Client: The target is a 3-hydroxyisobutyrate dehydrogenase-like NAD-binding domain-containing protein from leotiomyceta.

Target sequence: MGRKILRVGPEPYQVLLLKTTSNFLMAGLMELVAEAHVLAEKTGLGSAPLEELLKENFGPVIYTDSIRMTTGVYAPPIGEKPWSEVGLAIKDVGHDVEMAEQCGCSLPAGELALRHLKQAKLWGDKEGRSLDSTSVYGIVREEAGLDFETDLVKEKCRSRKD

Starting nanobody, numbered sequentially along the chain: QVQLVESGGGLAKPGGSLRLSCVATGTINLIIIMGWYRQAPGKDRELVAEILHNGSTNYADSVKGRFTISRDDAKNAVYLQMSDLKSEDTAVYYCNIRQLTPGGAFGGADDYWGQGTRVTVSS

Backbone model:
């Protein structure tokens, strides 16, 4: 009489690896959405038509990232907490990059996103603000010669001070 | 942690009107989509109408020109004005919202569903 096998899912170490591997993917998706919005602004298309396309064709993760950028969630005013603090993303994506180095592979997309996350953290620290992980959008804007803050974010910050 | 309360369903005659209401209570964050779905017996749930955070609307082809969706962000409410009702509009109507969820390194969004309200269109 044989022993019953009760395993119905991945091994515990495989679950941890899967979660860790997905972190840089999430950051890379935020980077791509940020770049798409900057391109839409620079070409004159605008963020609204792009965001509608993202909703229709790219699924809920990408649409949610887009919303966090276009509504100003990426850069809360002084005294407001972010939905997902950027330092947590730096830590998680940093682990992916370290794991890749130890395994002898590279994550160029993840490394780009990590660099922008770190730059966003520095920008927030200088301003005394806690930024969201989608704040890579502000860095991508600056690299394209736009202000870190959209007009909507600037308006939110003025309204709070008034 | 979010509760959706629907109202306004009931019996109507062909050509009649009904107004569905849905109010979200509990821990409300940024609601990015509000919508109405319906499910007739033996059929899959289908989107009827949705309204996005920016006010843009989408309608099923079968209800265009007859139904109007609107939202009131101050009340966390979504409404469906149904006009020129037809027998094929008979279904259970479900309110749905999607809102941002805080926490973690990357955040996310969650969907919430109401219990449904029945609309019956018959002579």
């Amino acid at each position: 009489m044989g022993r019953k096998i009760l395993r119905v899912g991945p091994e515990p170490y495989q679950v941890l690896l899967l979660k860790t591997t997905s972190n840089f993917l999430m950051a890379g998706l935020m980077e791509l959405v940020a770049e798409a919005h900057v391109l839409a602004e620079k070409t004159g298309l605008g963020s609204a038509p792009l965001e509608e396309l993202l909703k229709e064709n790219f699924g809920p993760v990408i649409y949610t990232d887009s919303i966090r950028m276009t509504t100003g969630v990426y850069a809360p005013p002084i005294g407001e907490k972010p939905w997902s603090e950027v330092g947590l993303a730096i830590k998680d994506v940093g682990h992916d990059v370290e794991m890749a180095e130890q395994c002898g592979c590279s994550l160029p997309a993840g490394e780009l996103a990590l660099r922008h996350l770190k730059q966003a953290k520095l920008w927030g620290d200088k301003e005394g603000r806690s930024l969201d992980s989608t704040s890579v959008y502000g860095i991508v804007r600056e690299e394209a010669g736009l202000d870190f803050e959209t007009d909507l974010v600037k308006e939110k910050c003025r309204s709070r001070k008034d | 942690q979010v509760q959706l309360v629907e109202s306004g369903g009931g019996l109507a005659k062909p050509g009649g009107s009904l107004r569905l209401s849905c109010v979200a209570t509990g821990t409300i964050n940024l609601i990015i989509i509000m919508g109405w779905y319906r499910q007739a017996p033996g059929k899959d749930r289908e989107l009827v109408a949705e309204i996005l955070h920016n006010g843009s609307t989408n309608y099923a082809d079968s209800v265009k020109g007859r139904f109007t969706i609107s939202r009131d962000d101050a009340k966390n409410a979504v409404y469906l004005q149904m006009s020129d009702l037809k027998s094929e509009d008979t279904a259970v109507y479900y309110c749905n919202i999607r809102q941002l969820t805080p926490g973690g390194a990357f955040g996310g969004a969650d969907d919430y569903w109401g219990q449904g309200t029945r609309v019956t269109v018959s002579s």

Consultant: Every structure and effect here is a prediction, and no binding measurement lies behind any of them.

Client: What does G104S do in the nanobody's CDR3?

Consultant: It gives a predicted loss. G104 only grazes the target's S84, E85 and L88, yet with serine the model cannot place the binder reliably. The loop may need glycine's flexibility or small size here.

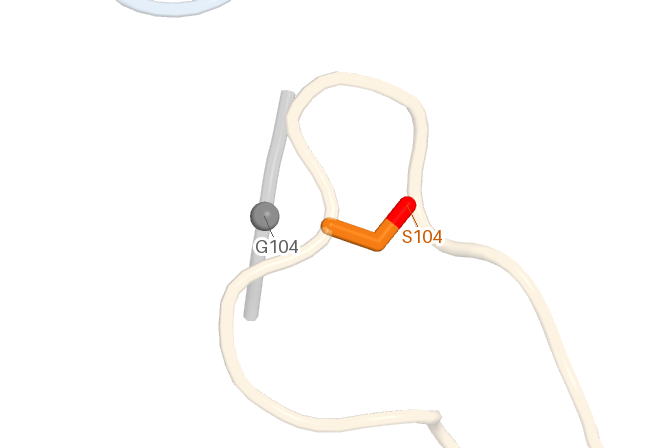
G104S, with no target residue near enough to draw; close-ups show the old side chain in gray, the new in orange and target residues in blue. The close-ups each come from a single predicted structure, whose polar contacts are dashed; some don't hold up in repeat predictions, and the text doesn't count them.

Client: And a long, charged side chain there, G104R?

Consultant: That is expected to be a weaker binder too, again with an uncertain placement. Since serine and arginine both fare poorly, giving up glycine may matter more than what replaces it.

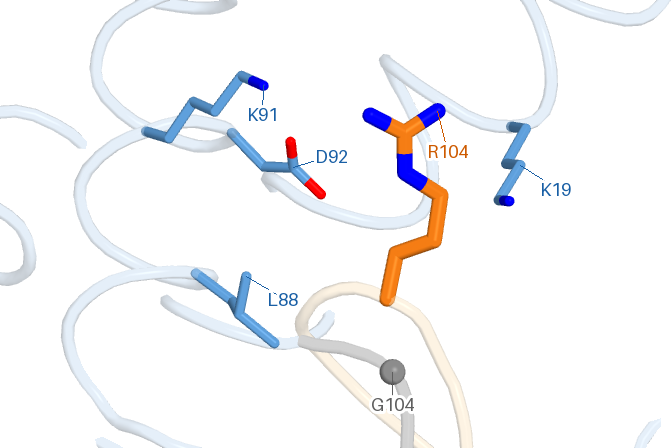
G104R with the target's K19, L88, K91 and D92.

Client: What about G108A, further along CDR3?

Consultant: It is predicted to be deleterious. G108 makes only a glancing contact with the target's T64, and the alanine version has no dependable binding geometry. That slight contact doesn't explain the loss, though the added methyl could restrict the loop.

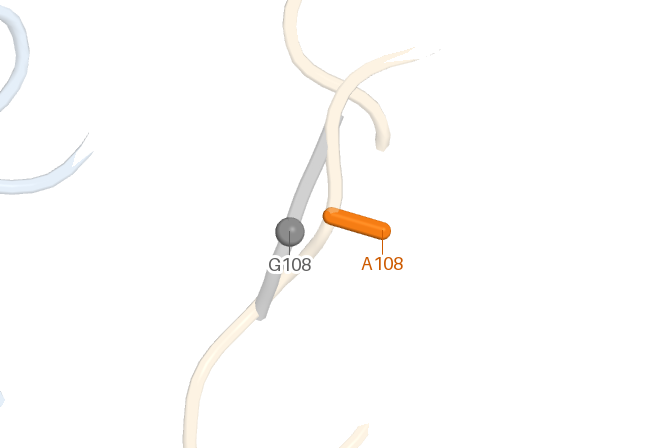
G108A, with no target residue near enough to draw.

Client: How does G103E fare in the same loop?

Consultant: This design is less likely to bind, by the model. The backbone of G103 hydrogen-bonds to the target's S84 and to the backbone of its W83. Glutamate leaves the complex ill-defined, perhaps because that close approach needs a glycine. The starting nanobody remains the working design.

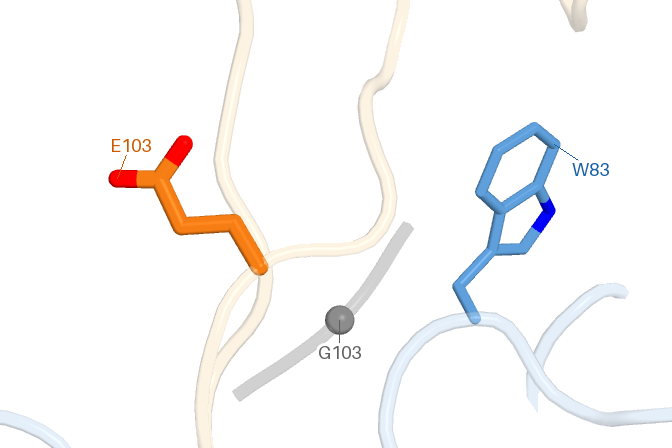
G103E beside the target's W83.

Client: What happens with L30R in CDR1?

Consultant: It brings a large predicted gain. L30 rests against the target's T71, whereas R30 lies against W83, a target loop residue, and the binder shifts position. Arginine's long chain and flat, charged tip generally suit a tryptophan ring.

The binder's I32 gains contacts with the target's T64 and W83, and its I33 with I67. Meanwhile the binder's N29 leaves W83, L52 leaves K55, and H53 loses its hydrogen bond to E51. The benefit may come from the whole rearrangement. L30R enters the working design.

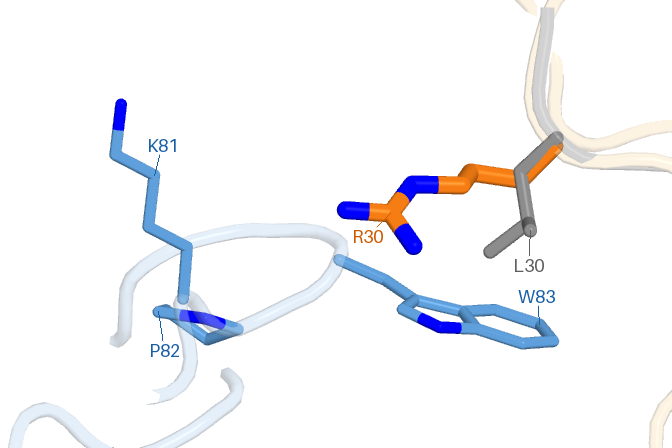
L30R near the target's K81, P82 and W83, with the old binder laid onto the new pose.

Client: And A109Y in CDR3?

Consultant: It is predicted to be beneficial. Alanine touches the target's P60, while tyrosine stretches along that helix, contacting V61, T64 and R68 and hydrogen-bonding to D65 and R68. A ring with a polar tip seems well matched to this partly nonpolar, partly charged surface.

The binder's R98 also gains a hydrogen bond to T64, and its F106 reaches S133, although backbone bonds from G104 and A105 to the target disappear, as does the contact of I32 with I67. A109Y is carried forward.

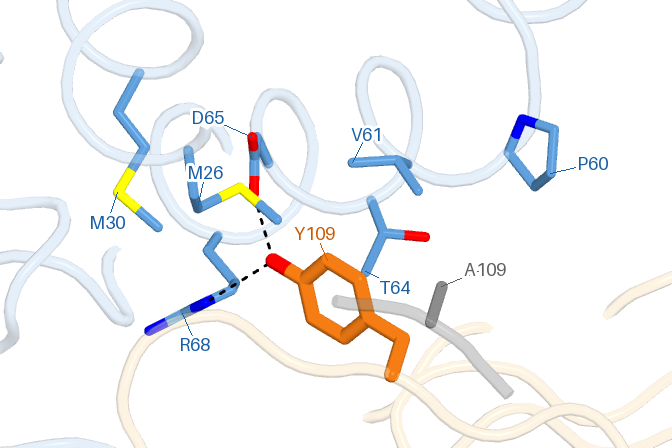
A109Y with target residues including V61, T64, D65 and R68.

Client: What does I32H do in CDR1?

Consultant: The result is a large predicted loss. I32 sits against the target's T64 and W83, and with histidine no trustworthy arrangement emerges. A polar ring is probably a poor substitute for a branched hydrocarbon between that helix and loop.

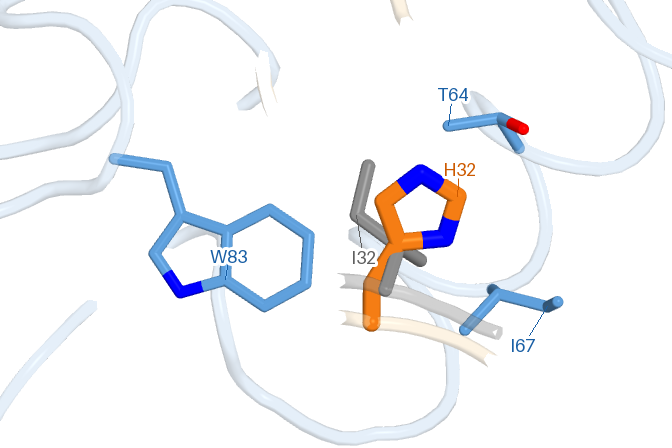
I32H with the target's T64, I67 and W83.

Client: Suppose L52W in CDR2 comes together with Y109N?

Consultant: The pair is much less likely to bind, by the model, and its position on the target is uncertain. Tryptophan might crowd the spot where L52 meets the target's I67, and asparagine lacks the ring and reach that Y109 uses along the helix. Either or both could be responsible.

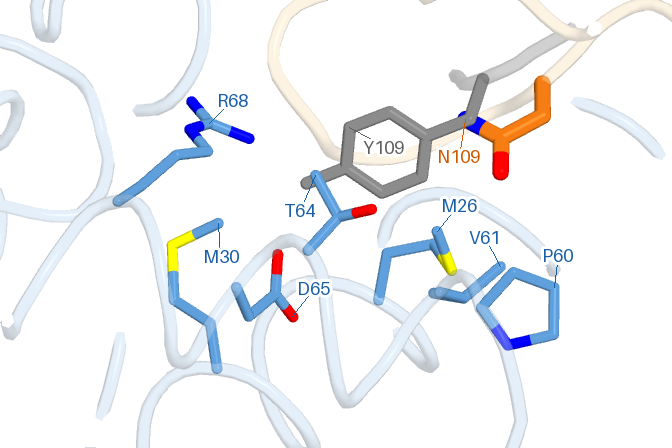
Y109N with target residues including V61, T64, D65 and R68.

Client: What about Y109E alone?

Consultant: It is predicted to be strongly deleterious. Glutamate merely brushes the target's M26, P60, V61 and T64, and tyrosine's hydrogen bonds to D65 and R68 are gone. The binder's R98 also loses T64 and its F106 loses S133, while G104 regains a backbone bond to S84. A negative charge apparently cannot stand in for the ring, even with the target's R68 nearby.

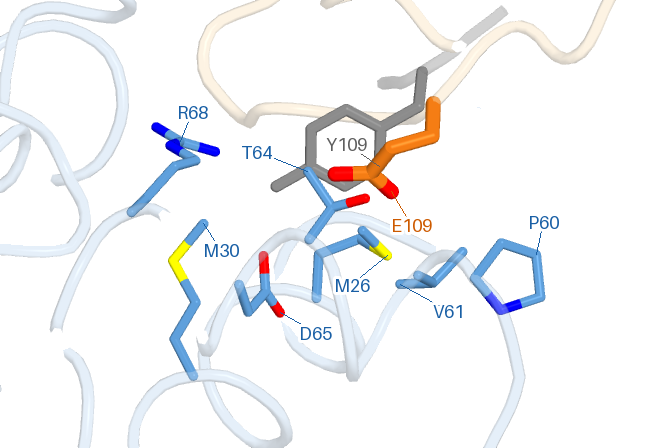
Y109E with target residues including M26, P60, V61 and T64.

Client: How does L52I compare with the working design?

Consultant: It is predicted to be neutral. Leucine and isoleucine both lean on the target's I67, so this nonpolar contact seems to tolerate either branching pattern. L52 stays.

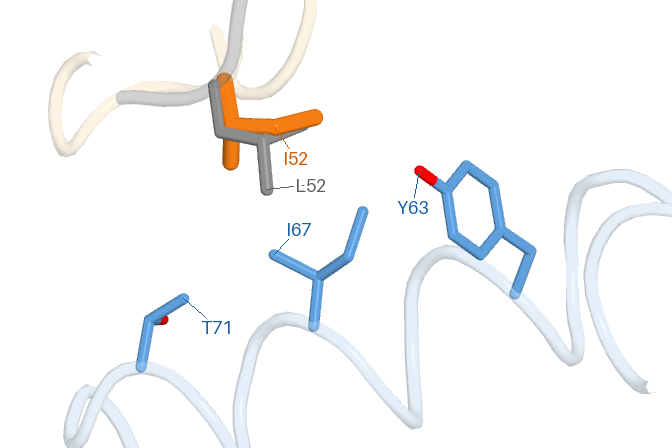
L52I with the target's Y63, I67 and T71.

Client: And N58R, also in CDR2?

Consultant: There is essentially no predicted change. N58 hydrogen-bonds to the target's Y63. Arginine keeps such a bond, lies against the ring and adds a salt bridge to the target's E51. The contacts don't explain why these additions bring no benefit. N58 is retained.

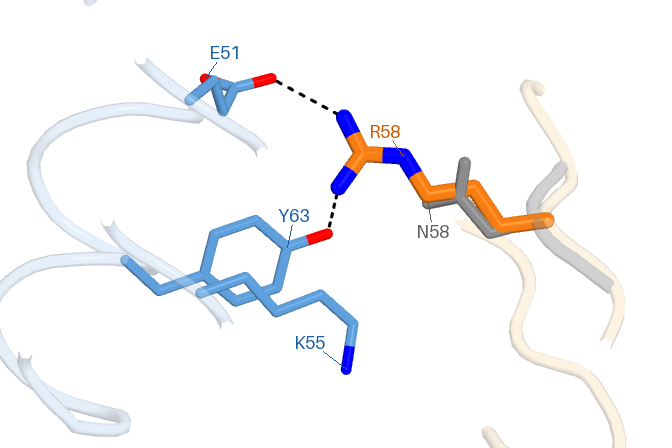
N58R with the target's E51, K55 and Y63.

Client: What about S56R in CDR2 with R98F in CDR3?

Consultant: This design is expected to be a stronger binder. S56 has no consistent partner, while R56 forms a salt bridge with the target's E51. F98 gives up arginine's hydrogen bond to the target's T64, but keeps contact with P60 and T64 and adds V61, a largely nonpolar patch suited to a phenyl ring. The binder's I32 also regains I67. The credit cannot be divided between the mutations, and both join the working design.

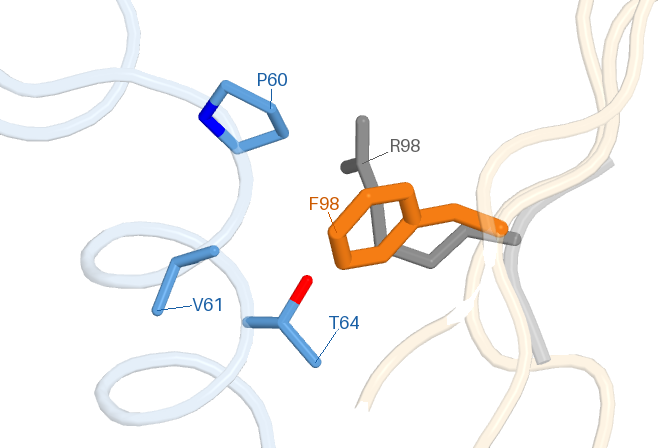
R98F with the target's P60, V61 and T64.

Client: With those in place, what does Y109S do?

Consultant: It causes a large predicted loss. Y109 here contacts the target's M26, V61 and T64 and hydrogen-bonds to D65 and R68, but serine scarcely reaches V61. The binder's G104 and A105 gain backbone bonds to the target's S84 without making up the difference. A hydroxyl seems of little use on so short a side chain.

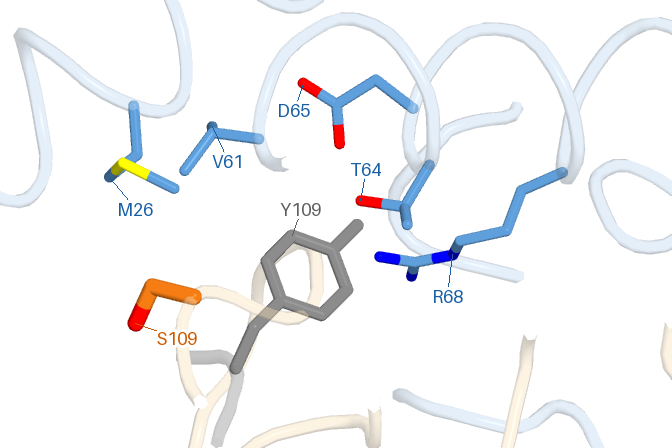
Y109S with the target's M26, V61, T64, D65 and R68.

Client: What if R30L restores the original leucine?

Consultant: That is expected to be a far weaker binder. Leucine still touches the target's W83, but the binder moves. Its I32 trades T64 and W83 for Y63, its I33 loses Y63, and its E50 comes close to the target's E56, another negative charge. This suggests that arginine favors a better overall orientation, which simply touching W83 does not secure.

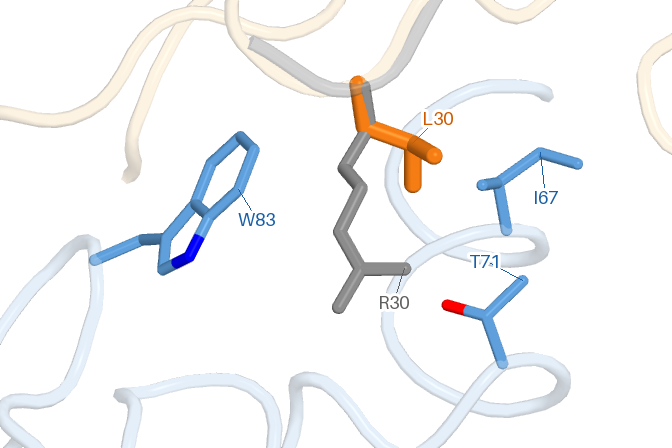
R30L near the target's I67, T71 and W83, with the old binder laid onto the new pose.

Client: How does Y109K fare?

Consultant: It is much less likely to bind, by the model. Of tyrosine's target partners, lysine keeps only V61, and it forms no salt bridge with D65. The binder's F106 also loses the target's D92. Length and positive charge appear unable to replace tyrosine's shape and hydrogen bonds.

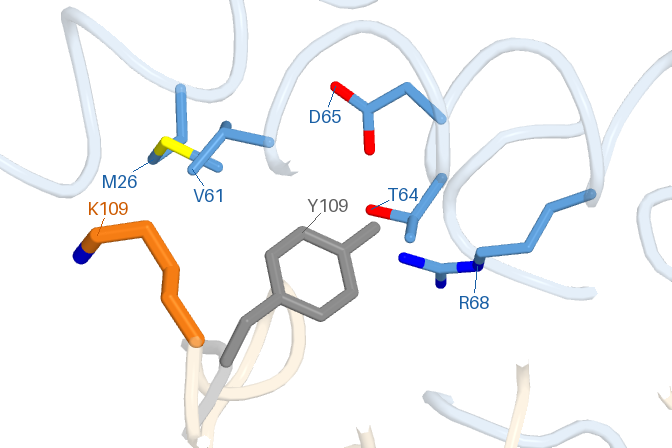
Y109K with the target's M26, V61, T64, D65 and R68.

Client: And R30L combined with Y109V?

Consultant: Together they are predicted to be strongly deleterious. L30 stays against the target's W83, while V109 keeps only T64 and cannot make tyrosine's hydrogen bonds. The binder shifts, regaining some starting contacts, such as its H53 with the target's E51, while its I32 loses W83 and its E50 loses a hydrogen bond to Y63. R30L alone already gives a large predicted loss, so valine's share is unclear.

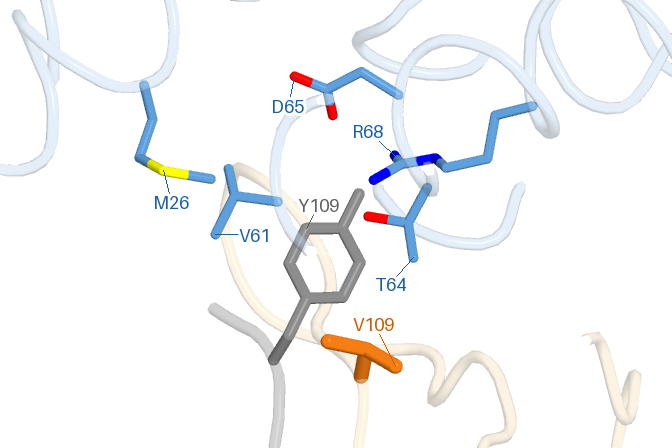
Y109V with the target's M26, V61, T64, D65 and R68.

Client: What about R30K with F106Y in CDR3?

Consultant: The pair gives a predicted loss. K30 lies against the target's W83, as arginine does. F106 nestles among the target's N23, M26, A27, M30, A89, D92, V93 and S133, but tyrosine retains only N23, A89 and S133. Its hydroxyl may be unwelcome in this largely hydrophobic pocket, though lysine could also contribute to the loss.

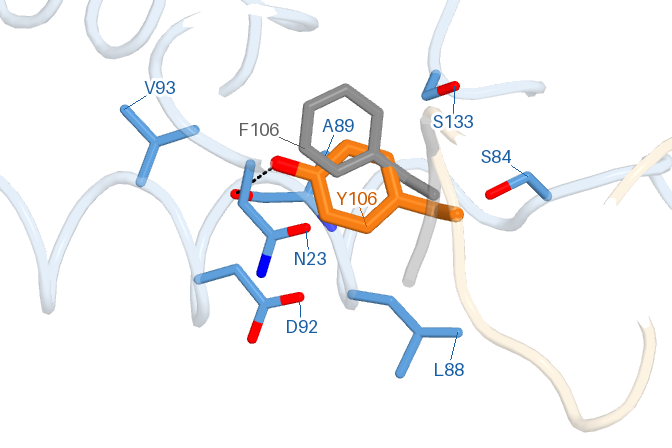
F106Y with target residues including N23, A89, D92, V93 and S133.

Client: And N58I with Y109F?

Consultant: This design is expected to be a much weaker binder. I58 touches the target's K55 and forfeits the hydrogen bond to Y63. F109 lies against the target's P60 and V61, with no hydroxyl for D65 or R68, and the binder's F98 loses V61 and T64. Tyrosine's hydroxyl may help hold the neighboring rings in place, but this pair cannot separate its role from that of N58.

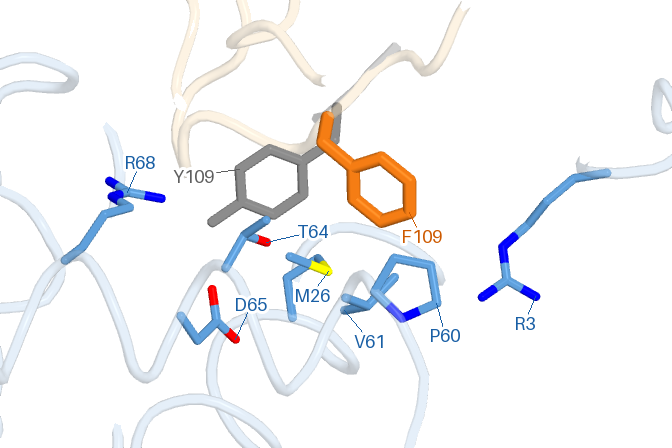
Y109F with target residues including P60, V61, D65 and R68.

Client: Which design comes out best overall?

Consultant: The working design carrying L30R, S56R, R98F and A109Y. It shows a large predicted gain over the start, and its interface is modelled with confidence.

Final sequence: QVQLVESGGGLAKPGGSLRLSCVATGTINRIIIMGWYRQAPGKDRELVAEILHNGRTNYADSVKGRFTISRDDAKNAVYLQMSDLKSEDTAVYYCNIFQLTPGGAFGGYDDYWGQGTRVTVSS

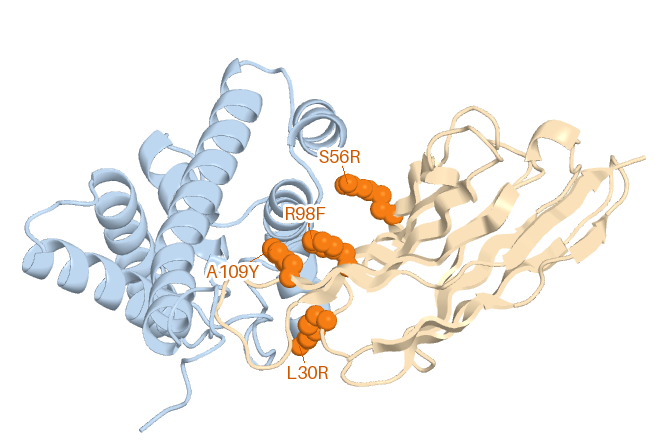
The whole final complex, with the target in pale blue, the binder in pale orange and side chains that differ from the start as orange spheres.

Client: So what does this target want from a binder?

Consultant: The predictions favor covering the target's helix from P60 to T71, its W83 loop and the pocket around M26 and A89. On the binder, they favor arginine at 30 against W83, isoleucine at 32 between helix and loop, and phenylalanine at 106 in the pocket. At 109 they favor tyrosine, combining ring contacts with hydrogen bonds to the target's D65 and R68. F98 over the target's P60 and V61 and R56 opposite its E51 are favored as a pair.

The binder's I33, E50 and N58 meet the target's Y63, with E50 also pairing with K55, while the binder's H53 and L100 flank W83. Position 52 accepts leucine or isoleucine, and 58 asparagine or arginine.

The predictions argue against leucine at 30, histidine at 32, and serine, glutamate or lysine at 109. Tyrosine at 106 is suspect, though seen only alongside another mutation. They also favor keeping the CDR3 glycines at 103, 104 and 108, since every replacement tried in the starting design is predicted to weaken binding.